Designing an antibody against a GerMN domain-containing protein

How does an antibody grip a surface where oily side chains and charges sit side by side, largely on loops? Covering hydrophobic groups pays, but taking water away from a charge costs energy unless a new partner replaces it. That is our problem with the GerMN domain-containing protein of Kutzneria albida DSM 43870.

Here is the target: MAEPIPCEQTREVTVEVGVYDPVRGLARTWPQDYSLSFDVTPHGDVVIRGDKAGLRGLATQLLALAESDVPPRFHFRIDDFMLELDRGSMPVRIEQRD

And here is our starting antibody Fv: VH: QVQLQQSGPELVRPGVSVKISCKGSGYLFKFNYIHWVKQSHAESLEWIGVIDPGDSITNYNQKFKDKATMTVDISSSTAYLELARLTSEDSAIYYCARWELYRFAMDYWGQGTLVTVSS VL: DIVMTQTPKFLLVSAGDKVTITCKASQSVTDDLTWYQQKPGQSPKLLIYYADARHAGVPDRFTGSGYGTDFTFTISTVQAEDLAVYFCQQNSNKPLTFGGGTKVEIK

In silico complex, binder last:
């Protein structure tokens, strides 16, 4: 008989991430038009809200930091100062740790 | 090599305007902010503002909002700082600097443009 | 505006000495604190970002520490080429503001 069928399926998603360069750092790869914000609820939960472009943009930055040639403790900060995040969003620091 | 090449020194009289250029090379100009900084003397650095070359969004230090105008020309990978109605207090070295999002810092600076306002 | 008070304003030291520079913010800047080096006749150069992270190519003798309002920059064994003015800068709030600088001279 056939092998057991898995209960759930996965898909592969391909994204292009910035390549670390000691001179240039990591390239910014955010889309030109997106929505993304971070909030903390009264119960202390972190809520990440975005449209699909914003969520994909965030995922791309996280994957870029995870690449093996990125130095330890390399990180970035985004906020609503230049509207990387929507107005009223909490600022966010994302850090790779070894 | 990341390079920010600024226009040469300006010697001008009070009341005129000057426009300083800052040409970026060795990186994707569109994707990094440009900051402008004034150095009046060795111990006095002041932030003028920041511009996103991708969409021309700006944020100015309130102190400079009636003095300075920041623009970009994407096709030439050049940022500009225009200083209006110059007085002797505007005499300084003006720097452009590339902002790097992952370091949250000005990681490369132009060589500076000396502006001298004399009567 | 956040005022950055940098001390001392001037240091005259011998090669091999330890240099310590402090920077105090008038309100919390978290770790959004950067250190720059400006050698004579040159533009500023990034040394330390996020209070304690060395920029690529910066020697191990340069270190930073701190969080909130009190920050320290140290050169563990100063060398002749370290003659410069050093600036702190906060990136937490607009306008971005710099400390008054510390001139380090080597005798």
């Amino acid at each position: 008989m056939a092998e057991p069928i898995p209960c759930e399926q996965t898909r592969e998603v391909t994204v292009e991430v910035g390549v670390y360069d000691p001179v240039r750092g990591l390239a910014r790869t955010w889309p030109q038009d997106y929505s993304l914000s971070f909030d903390v609820t009264p119960h202390g939960d972190v809520v990440i809200r975005g449209d699909k472009a914003g969520l994909r943009g965030l995922a791309t930055q996280l994957l870029a930091l995870a690449e093996s040639d990125v130095p330890p403790r390399f990180h970035f900060r985004i906020d609503d100062f230049m509207l990387e995040l929507d107005r009223g969003s909490m600022p966010v620091r994302i850090e790779q740790r070894d | 090599q990341v390079q920010l090449q600024q226009s040469g020194p300006e010697l001008v009289r009070p009341g005129v305007s000057v426009k300083i250029s800052c040409k970026g090379s060795g990186y994707l100009f569109k994707f990094n902010y440009i900051h402008w900084v004034k150095q009046s003397h060795a111990e006095s650095l002041e932030w003028i503002g920041v511009i996103d070359p991708g969409d021309s969004i700006t944020n100015y230090n309130q102190k400079f909002k009636d003095k300075a105008t920041m623009t970009v020309d994407i096709s030439s990978s050049t940022a500009y700082l225009e200083l209006a109605r110059l007085t002797s207090e505007d005499s300084a070295i003006y720097y452009c600097a590339r902002w790097e999002l992952y370091r949250f810092a000005m990681d490369y600076w132009g060589q500076g443009t000396l502006v001298t306002v004399s009567s | 505006d956040i005022v950055m008070t940098q001390t001392p304003k001037f240091l005259l030291v011998s090669a091999g000495d330890k240099v310590t520079i402090t920077c105090k913010a008038s309100q919390s800047v978290t770790d959004d604190l950067t250190w720059y080096q400006q050698k004579p006749g040159q533009s500023p150069k990034l040394l330390i970002y996020y209070a304690d992270a060395r920029h690529a190519g910066v020697p191990d003798r340069f270190t930073g520490s701190g969080y909130g309002t009190d920050f320290t920059f140290t050169i563990s064994t100063v060398q002749a080429e370290d003659l410069a003015v050093y600036f702190c800068q906060q990136n937490s709030n607009k306008p971005l503001t710099f400390g008054g600088g510390t001139k380090v001279e080597i005798k």

All the structures and binding effects we discuss are computed, and none is measured. Antibody residues are labelled heavy or light, and unlabelled residues belong to the target. Numbering runs sequentially along each chain. Each mutant is made from the best design so far, the baseline.

1. We begin with heavy Tyr102 to Thr, in CDR-H3, and light Tyr49 to Thr, in the framework. The starting antibody has no reliable placement on the target, so we cannot say what either tyrosine touches. The pair is predicted to make it bind worse, and the placement stays uncertain.

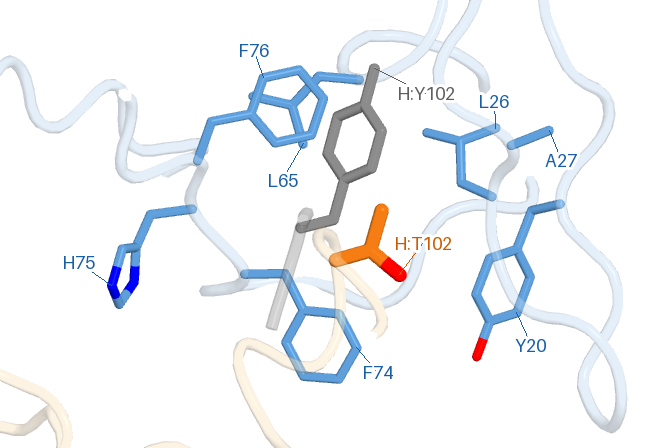
Heavy Tyr102 to Thr, with the old side chain gray, the new one orange, and target residues including Leu26, Phe74 and Phe76 blue. Throughout, dashed lines are the polar contacts of just the one model drawn; the text follows the consensus of the predictions, so the two can differ.

2. Now take heavy Phe31 to Trp in CDR-H1 and heavy Ile51 to Trp in CDR-H2, again with no known contacts. In this mutant, interaction with the target is expected to be disfavored. We have no trustworthy structure to tell us why.

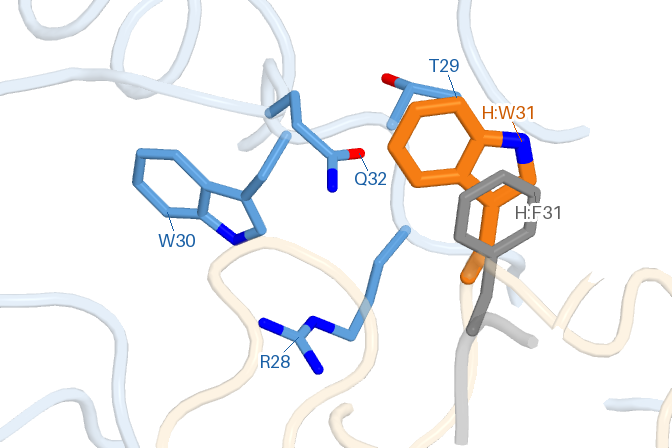
Heavy Phe31 to Trp near target Arg28, Thr29, Trp30 and Gln32.

3. Heavy Arg103 to Pro removes a charge from CDR-H3 and restricts its backbone. The predicted effect on binding is unfavorable, with no clear binding mode to interpret.

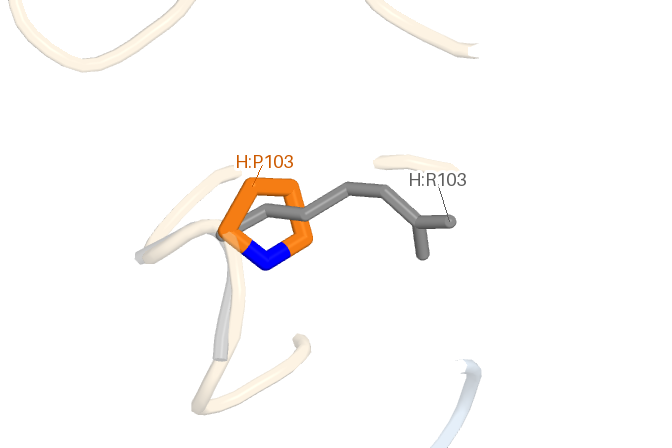
Heavy Arg103 to Pro, with the old antibody overlaid on the new pose and no target residue close enough to draw.

4. Heavy Tyr33 to Leu trims a side chain in CDR-H1, while light Asp32 to Trp enlarges one in CDR-L1. Together they make the modelled binding worse. We cannot assign partners before or after.

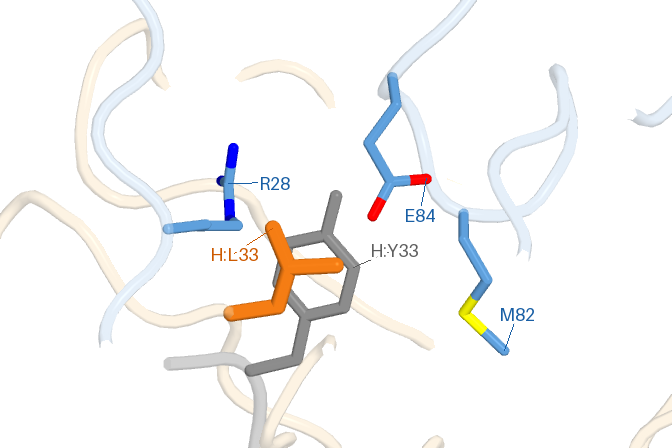
Heavy Tyr33 to Leu beside target Arg28, Met82 and Glu84.

5. What about heavy Tyr33 to Ala, leaving just a methyl group? Binding is predicted to be disfavored, and the docking remains unresolved.

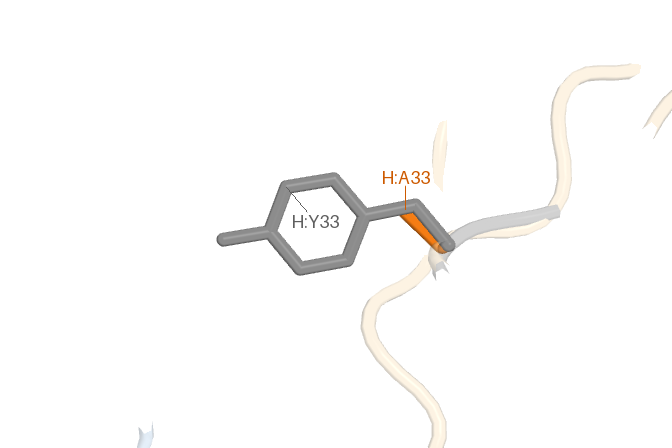
Heavy Tyr33 to Ala, with the old antibody overlaid on the new pose and no target residue within drawing range.

6. Heavy Tyr102 to Pro trades an aromatic ring for a backbone constraint. The computed call is unfavorable, again without dependable contacts. Our baseline is still the starting antibody.

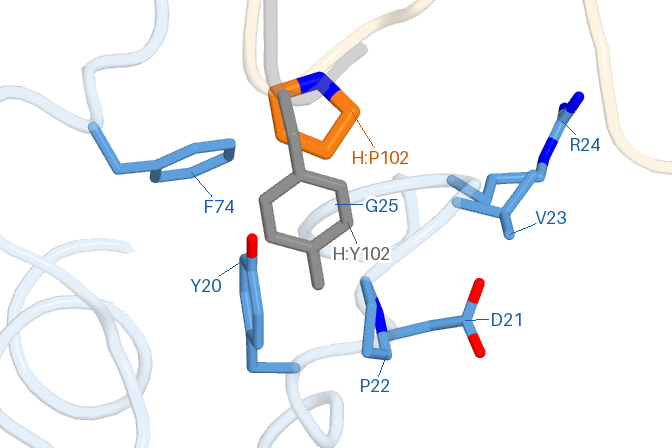
Heavy Tyr102 to Pro, with the old antibody overlaid on the new pose, near target Tyr20 through Gly25 and Phe74.

7. Next come heavy Asn32 to Tyr in CDR-H1 and heavy Asp55 to Arg in CDR-H2, replacing residues with no established partners. These mutations are predicted to make the antibody bind far better, and both enter the baseline. We now have a defined complex. Heavy Tyr32 lies against Leu26 and Ala27 and hydrogen-bonds to the backbone of Arg24 and Ala27. Heavy Arg55 rests on Gln32 and bonds to the Leu83 backbone. Gripping separate loops plausibly fixes the antibody's orientation, though we cannot divide the credit.

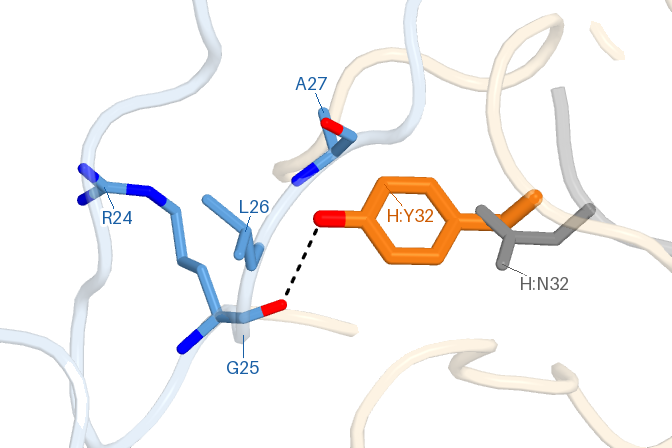
Heavy Asn32 to Tyr beside target Arg24, Gly25, Leu26 and Ala27.

8. Heavy Phe31 to Tyr adds a hydroxyl, and heavy Tyr102 to Phe removes one. Heavy Phe31 covers Ala27, Arg28 and Thr29, with a backbone hydrogen bond to Arg28. Heavy Tyr102 sits among Leu26, Phe74 and Phe76 and bonds to Gln61. Interaction is expected to be disfavored in this mutant. Both rings keep their packing, and heavy Phe102 adds Leu65, but the hydrogen bonds disappear. Either loss could be responsible.

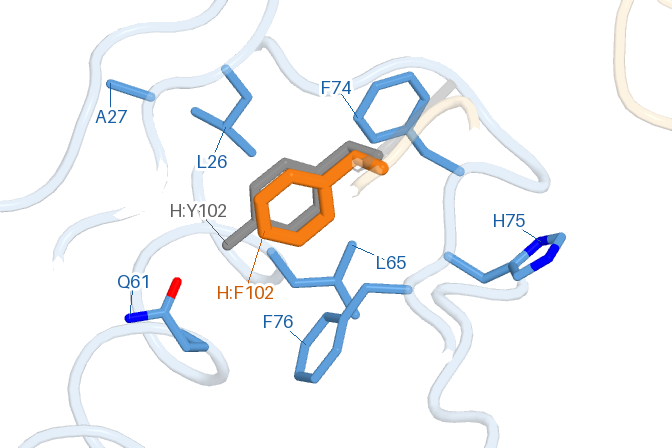
Heavy Tyr102 to Phe among target Leu26, Gln61, Leu65, Phe74 and Phe76.

9. Consider heavy Gly54 to Tyr with light Asp32 to Trp. The glycine's backbone bonds to Gln32, while the aspartate bonds to His75 and forms a salt bridge with Arg93. The prediction is strongly favorable, and we carry both forward. Heavy Tyr54 keeps the backbone bond and leans on Pro31 and Gln32. Light Trp32 spreads across His75, Phe76, Arg77 and Arg93. Elsewhere, heavy Arg55 gains a bond to Tyr34 and heavy Phe104 reaches Phe76, although heavy Glu100 releases the Leu26 backbone. The added buried surface probably outweighs the lost polar contacts.

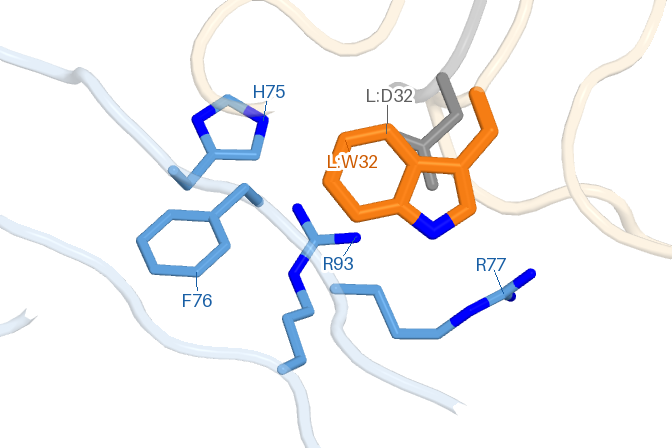
Light Asp32 to Trp beside target His75, Phe76, Arg77 and Arg93.

10. We return to heavy Tyr33 to Leu, this time alone. The tyrosine contacts Arg28, Met82 and Glu84, hydrogen-bonding to Glu84 and the Met82 backbone. The mutation makes predicted binding better and joins the baseline. Leucine stays against Arg28 and Met82 without those bonds, and heavy Arg55 leaves Gln32, so contacts alone do not explain the gain. Perhaps leucine fits this docked arrangement more easily. Notice that both mutations from mutant 4 are now in our baseline, which suggests that their value depends on context.

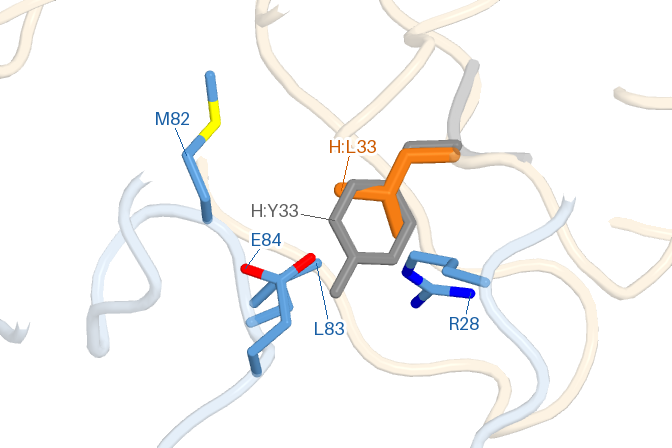
Heavy Tyr33 to Leu among target Arg28, Met82, Leu83 and Glu84.

11. Here we pair heavy Tyr32 to Pro with light Asn93 to Ser in CDR-L3. The tyrosine holds the loop from Arg24 to Ala27, whereas the asparagine only grazes Arg77 and Phe81. Interaction is predicted to be strongly disfavored. Proline makes no lasting contact, serine just brushes Phe81, and CDR-H3 loses some packing against Phe76 and Ile78. Losing the tyrosine is the likelier cause, although this mutant does not isolate it.

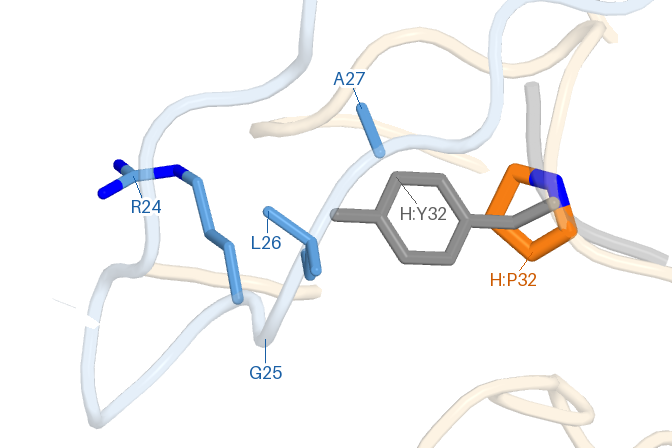
Heavy Tyr32 to Pro beside target Arg24 through Ala27.

12. Staying in CDR-L3, we take light Asn93 to Phe and light Lys94 to Tyr. The asparagine skims Arg77 and Phe81, and the lysine lies against Phe81. The computed call is about neutral, so the baseline stands. The phenylalanine finds no steady partner, while light Tyr94 bonds to Arg77 and Asp79 and contacts Phe81 and Met82. Light Leu96 loses Phe81, so gains and losses may cancel.

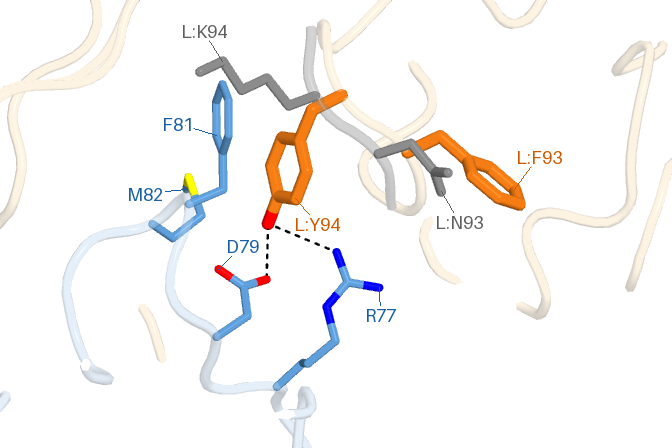
Light Lys94 to Tyr and light Asn93 to Phe near target Arg77, Asp79, Phe81 and Met82.

13. Heavy Tyr102 to His changes only the ring that touches Leu26, Arg28, Phe74 and Phe76 and bonds to Gln61. It makes the modelled binding worse. Histidine keeps the packing partners but misses Gln61, and heavy Asp52 loses its salt bridge to Arg28. Taken with mutant 8, this suggests that tyrosine's reach and hydroxyl both matter.

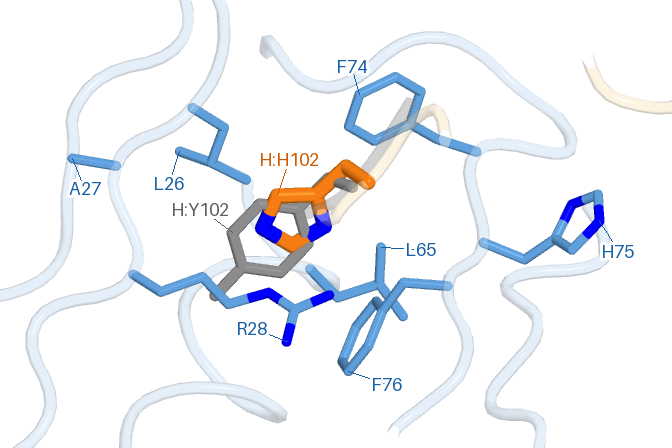
Heavy Tyr102 to His among target Leu26, Arg28, Phe74 and Phe76.

14. Now try heavy Asn59 to Tyr with light Asp31 to Gln. The asparagine touches Phe81 and bonds to its backbone, and the aspartate bonds to His75 and pairs with the charge of Arg93. Binding is expected to be disfavored here. Tyrosine still touches Phe81 but drops the backbone bond. Glutamine bonds to His75 and Arg93 but, being neutral, cannot form a salt bridge. Either polar loss might account for the result.

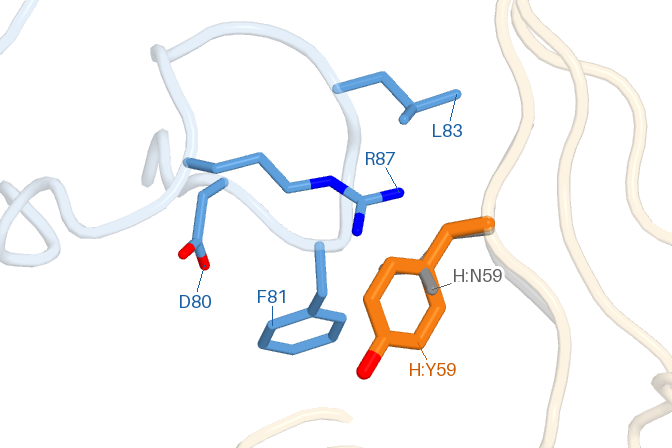
Heavy Asn59 to Tyr near target Asp80, Phe81, Leu83 and Arg87.

15. Heavy Ile57 to Gln alters a contact with Leu83, and light Trp32 to Phe alters the ring covering His75, Phe76, Arg77 and Arg93. The predicted verdict is unfavorable. Glutamine retains Leu83, but phenylalanine reaches only Arg77, while heavy Phe104 loses Phe76 and light Tyr50 loses Phe74. The smaller ring probably covers too little, though placing a polar group against Leu83 may also cost something.

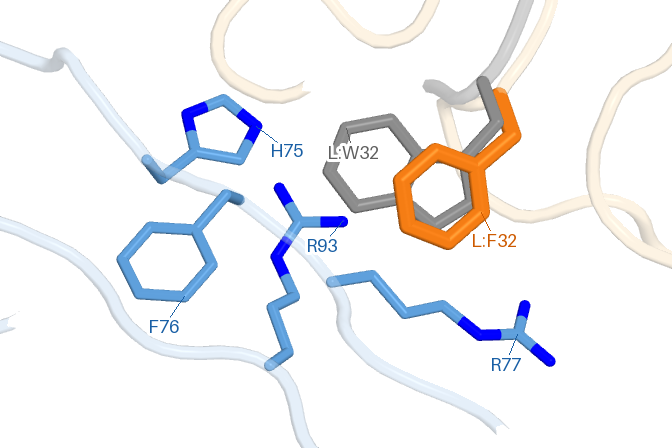
Light Trp32 to Phe beside target His75, Phe76, Arg77 and Arg93.

16. Take heavy Leu33 to Val with light Trp32 to Arg. The leucine meets Arg28 and Met82, and the tryptophan covers the strand surface we just saw. These mutations are predicted to make the antibody bind far worse. Valine scarcely reaches its partners, and the new arginine puts a positive charge beside Arg77. Lost packing and repulsion plausibly both contribute.

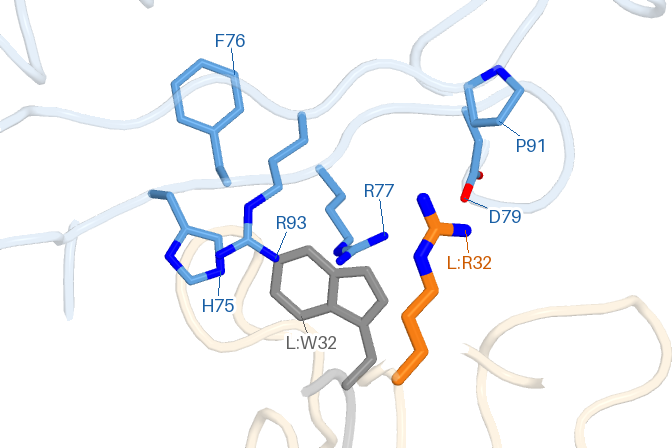
Light Trp32 to Arg near target His75, Phe76, Arg77 and Arg93.

17. Light Ala56 to Phe enlarges a CDR-L2 residue resting on Pro22 and Val23. Interaction is expected to be essentially unaffected, and we keep alanine. The ring meets the same partners, so its extra bulk apparently finds little more to cover.

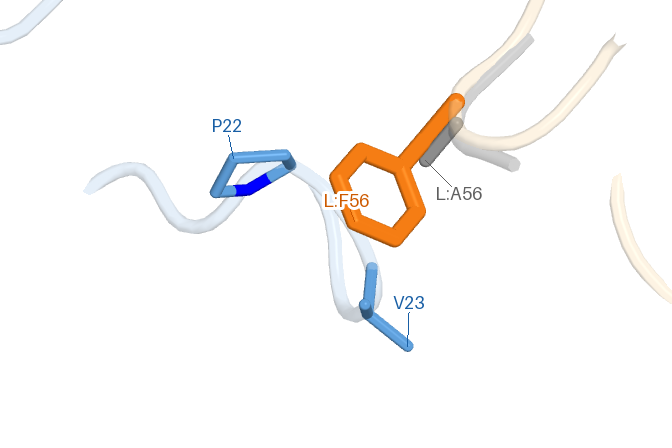
Light Ala56 to Phe beside target Pro22 and Val23.

Our best design is therefore mutant 10, which has a confidently modelled interface and is predicted to bind far better than the start. It carries heavy Asn32 to Tyr, heavy Tyr33 to Leu, heavy Gly54 to Tyr, heavy Asp55 to Arg and light Asp32 to Trp.

Here is its sequence: VH: QVQLQQSGPELVRPGVSVKISCKGSGYLFKFYLIHWVKQSHAESLEWIGVIDPYRSITNYNQKFKDKATMTVDISSSTAYLELARLTSEDSAIYYCARWELYRFAMDYWGQGTLVTVSS VL: DIVMTQTPKFLLVSAGDKVTITCKASQSVTDWLTWYQQKPGQSPKLLIYYADARHAGVPDRFTGSGYGTDFTFTISTVQAEDLAVYFCQQNSNKPLTFGGGTKVEIK

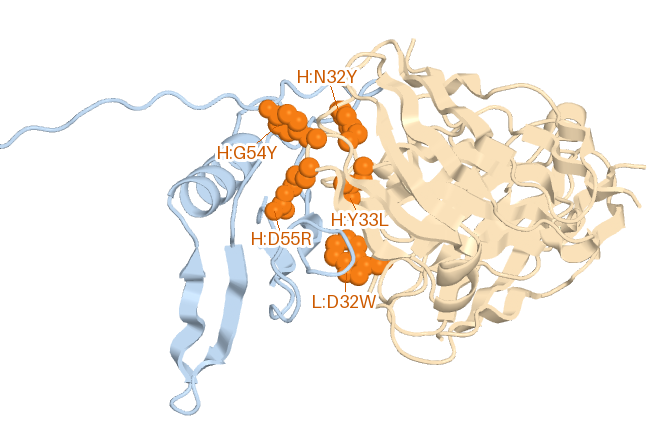
The whole final complex, with the target pale blue, the antibody pale orange, and side chains that differ from the start as orange spheres.

So what does this target want? The predictions favor side chains that both pack against its loops and hydrogen-bond to their backbone, as heavy Tyr32, heavy Arg55 and heavy Asn59 do. With the antibody docked, they favor leucine at heavy 33 against Arg28 and Met82, and tyrosine at heavy 102, filling a hydrophobic patch while reaching Gln61. They also favor broad aromatic cover from heavy Tyr54 and light Trp32, with heavy Asp52 and light Asp31 answering the charges of Arg28 and Arg93. Of these preferences, only those at heavy 33 and heavy 102 rest on single mutations.

The predictions argue against proline at heavy 32, a smaller ring or positive charge at light 32, and substitutions that give up the bond to Gln61. Extra aromatic bulk at light 56, or at light 93 and light 94 together, brings no predicted gain.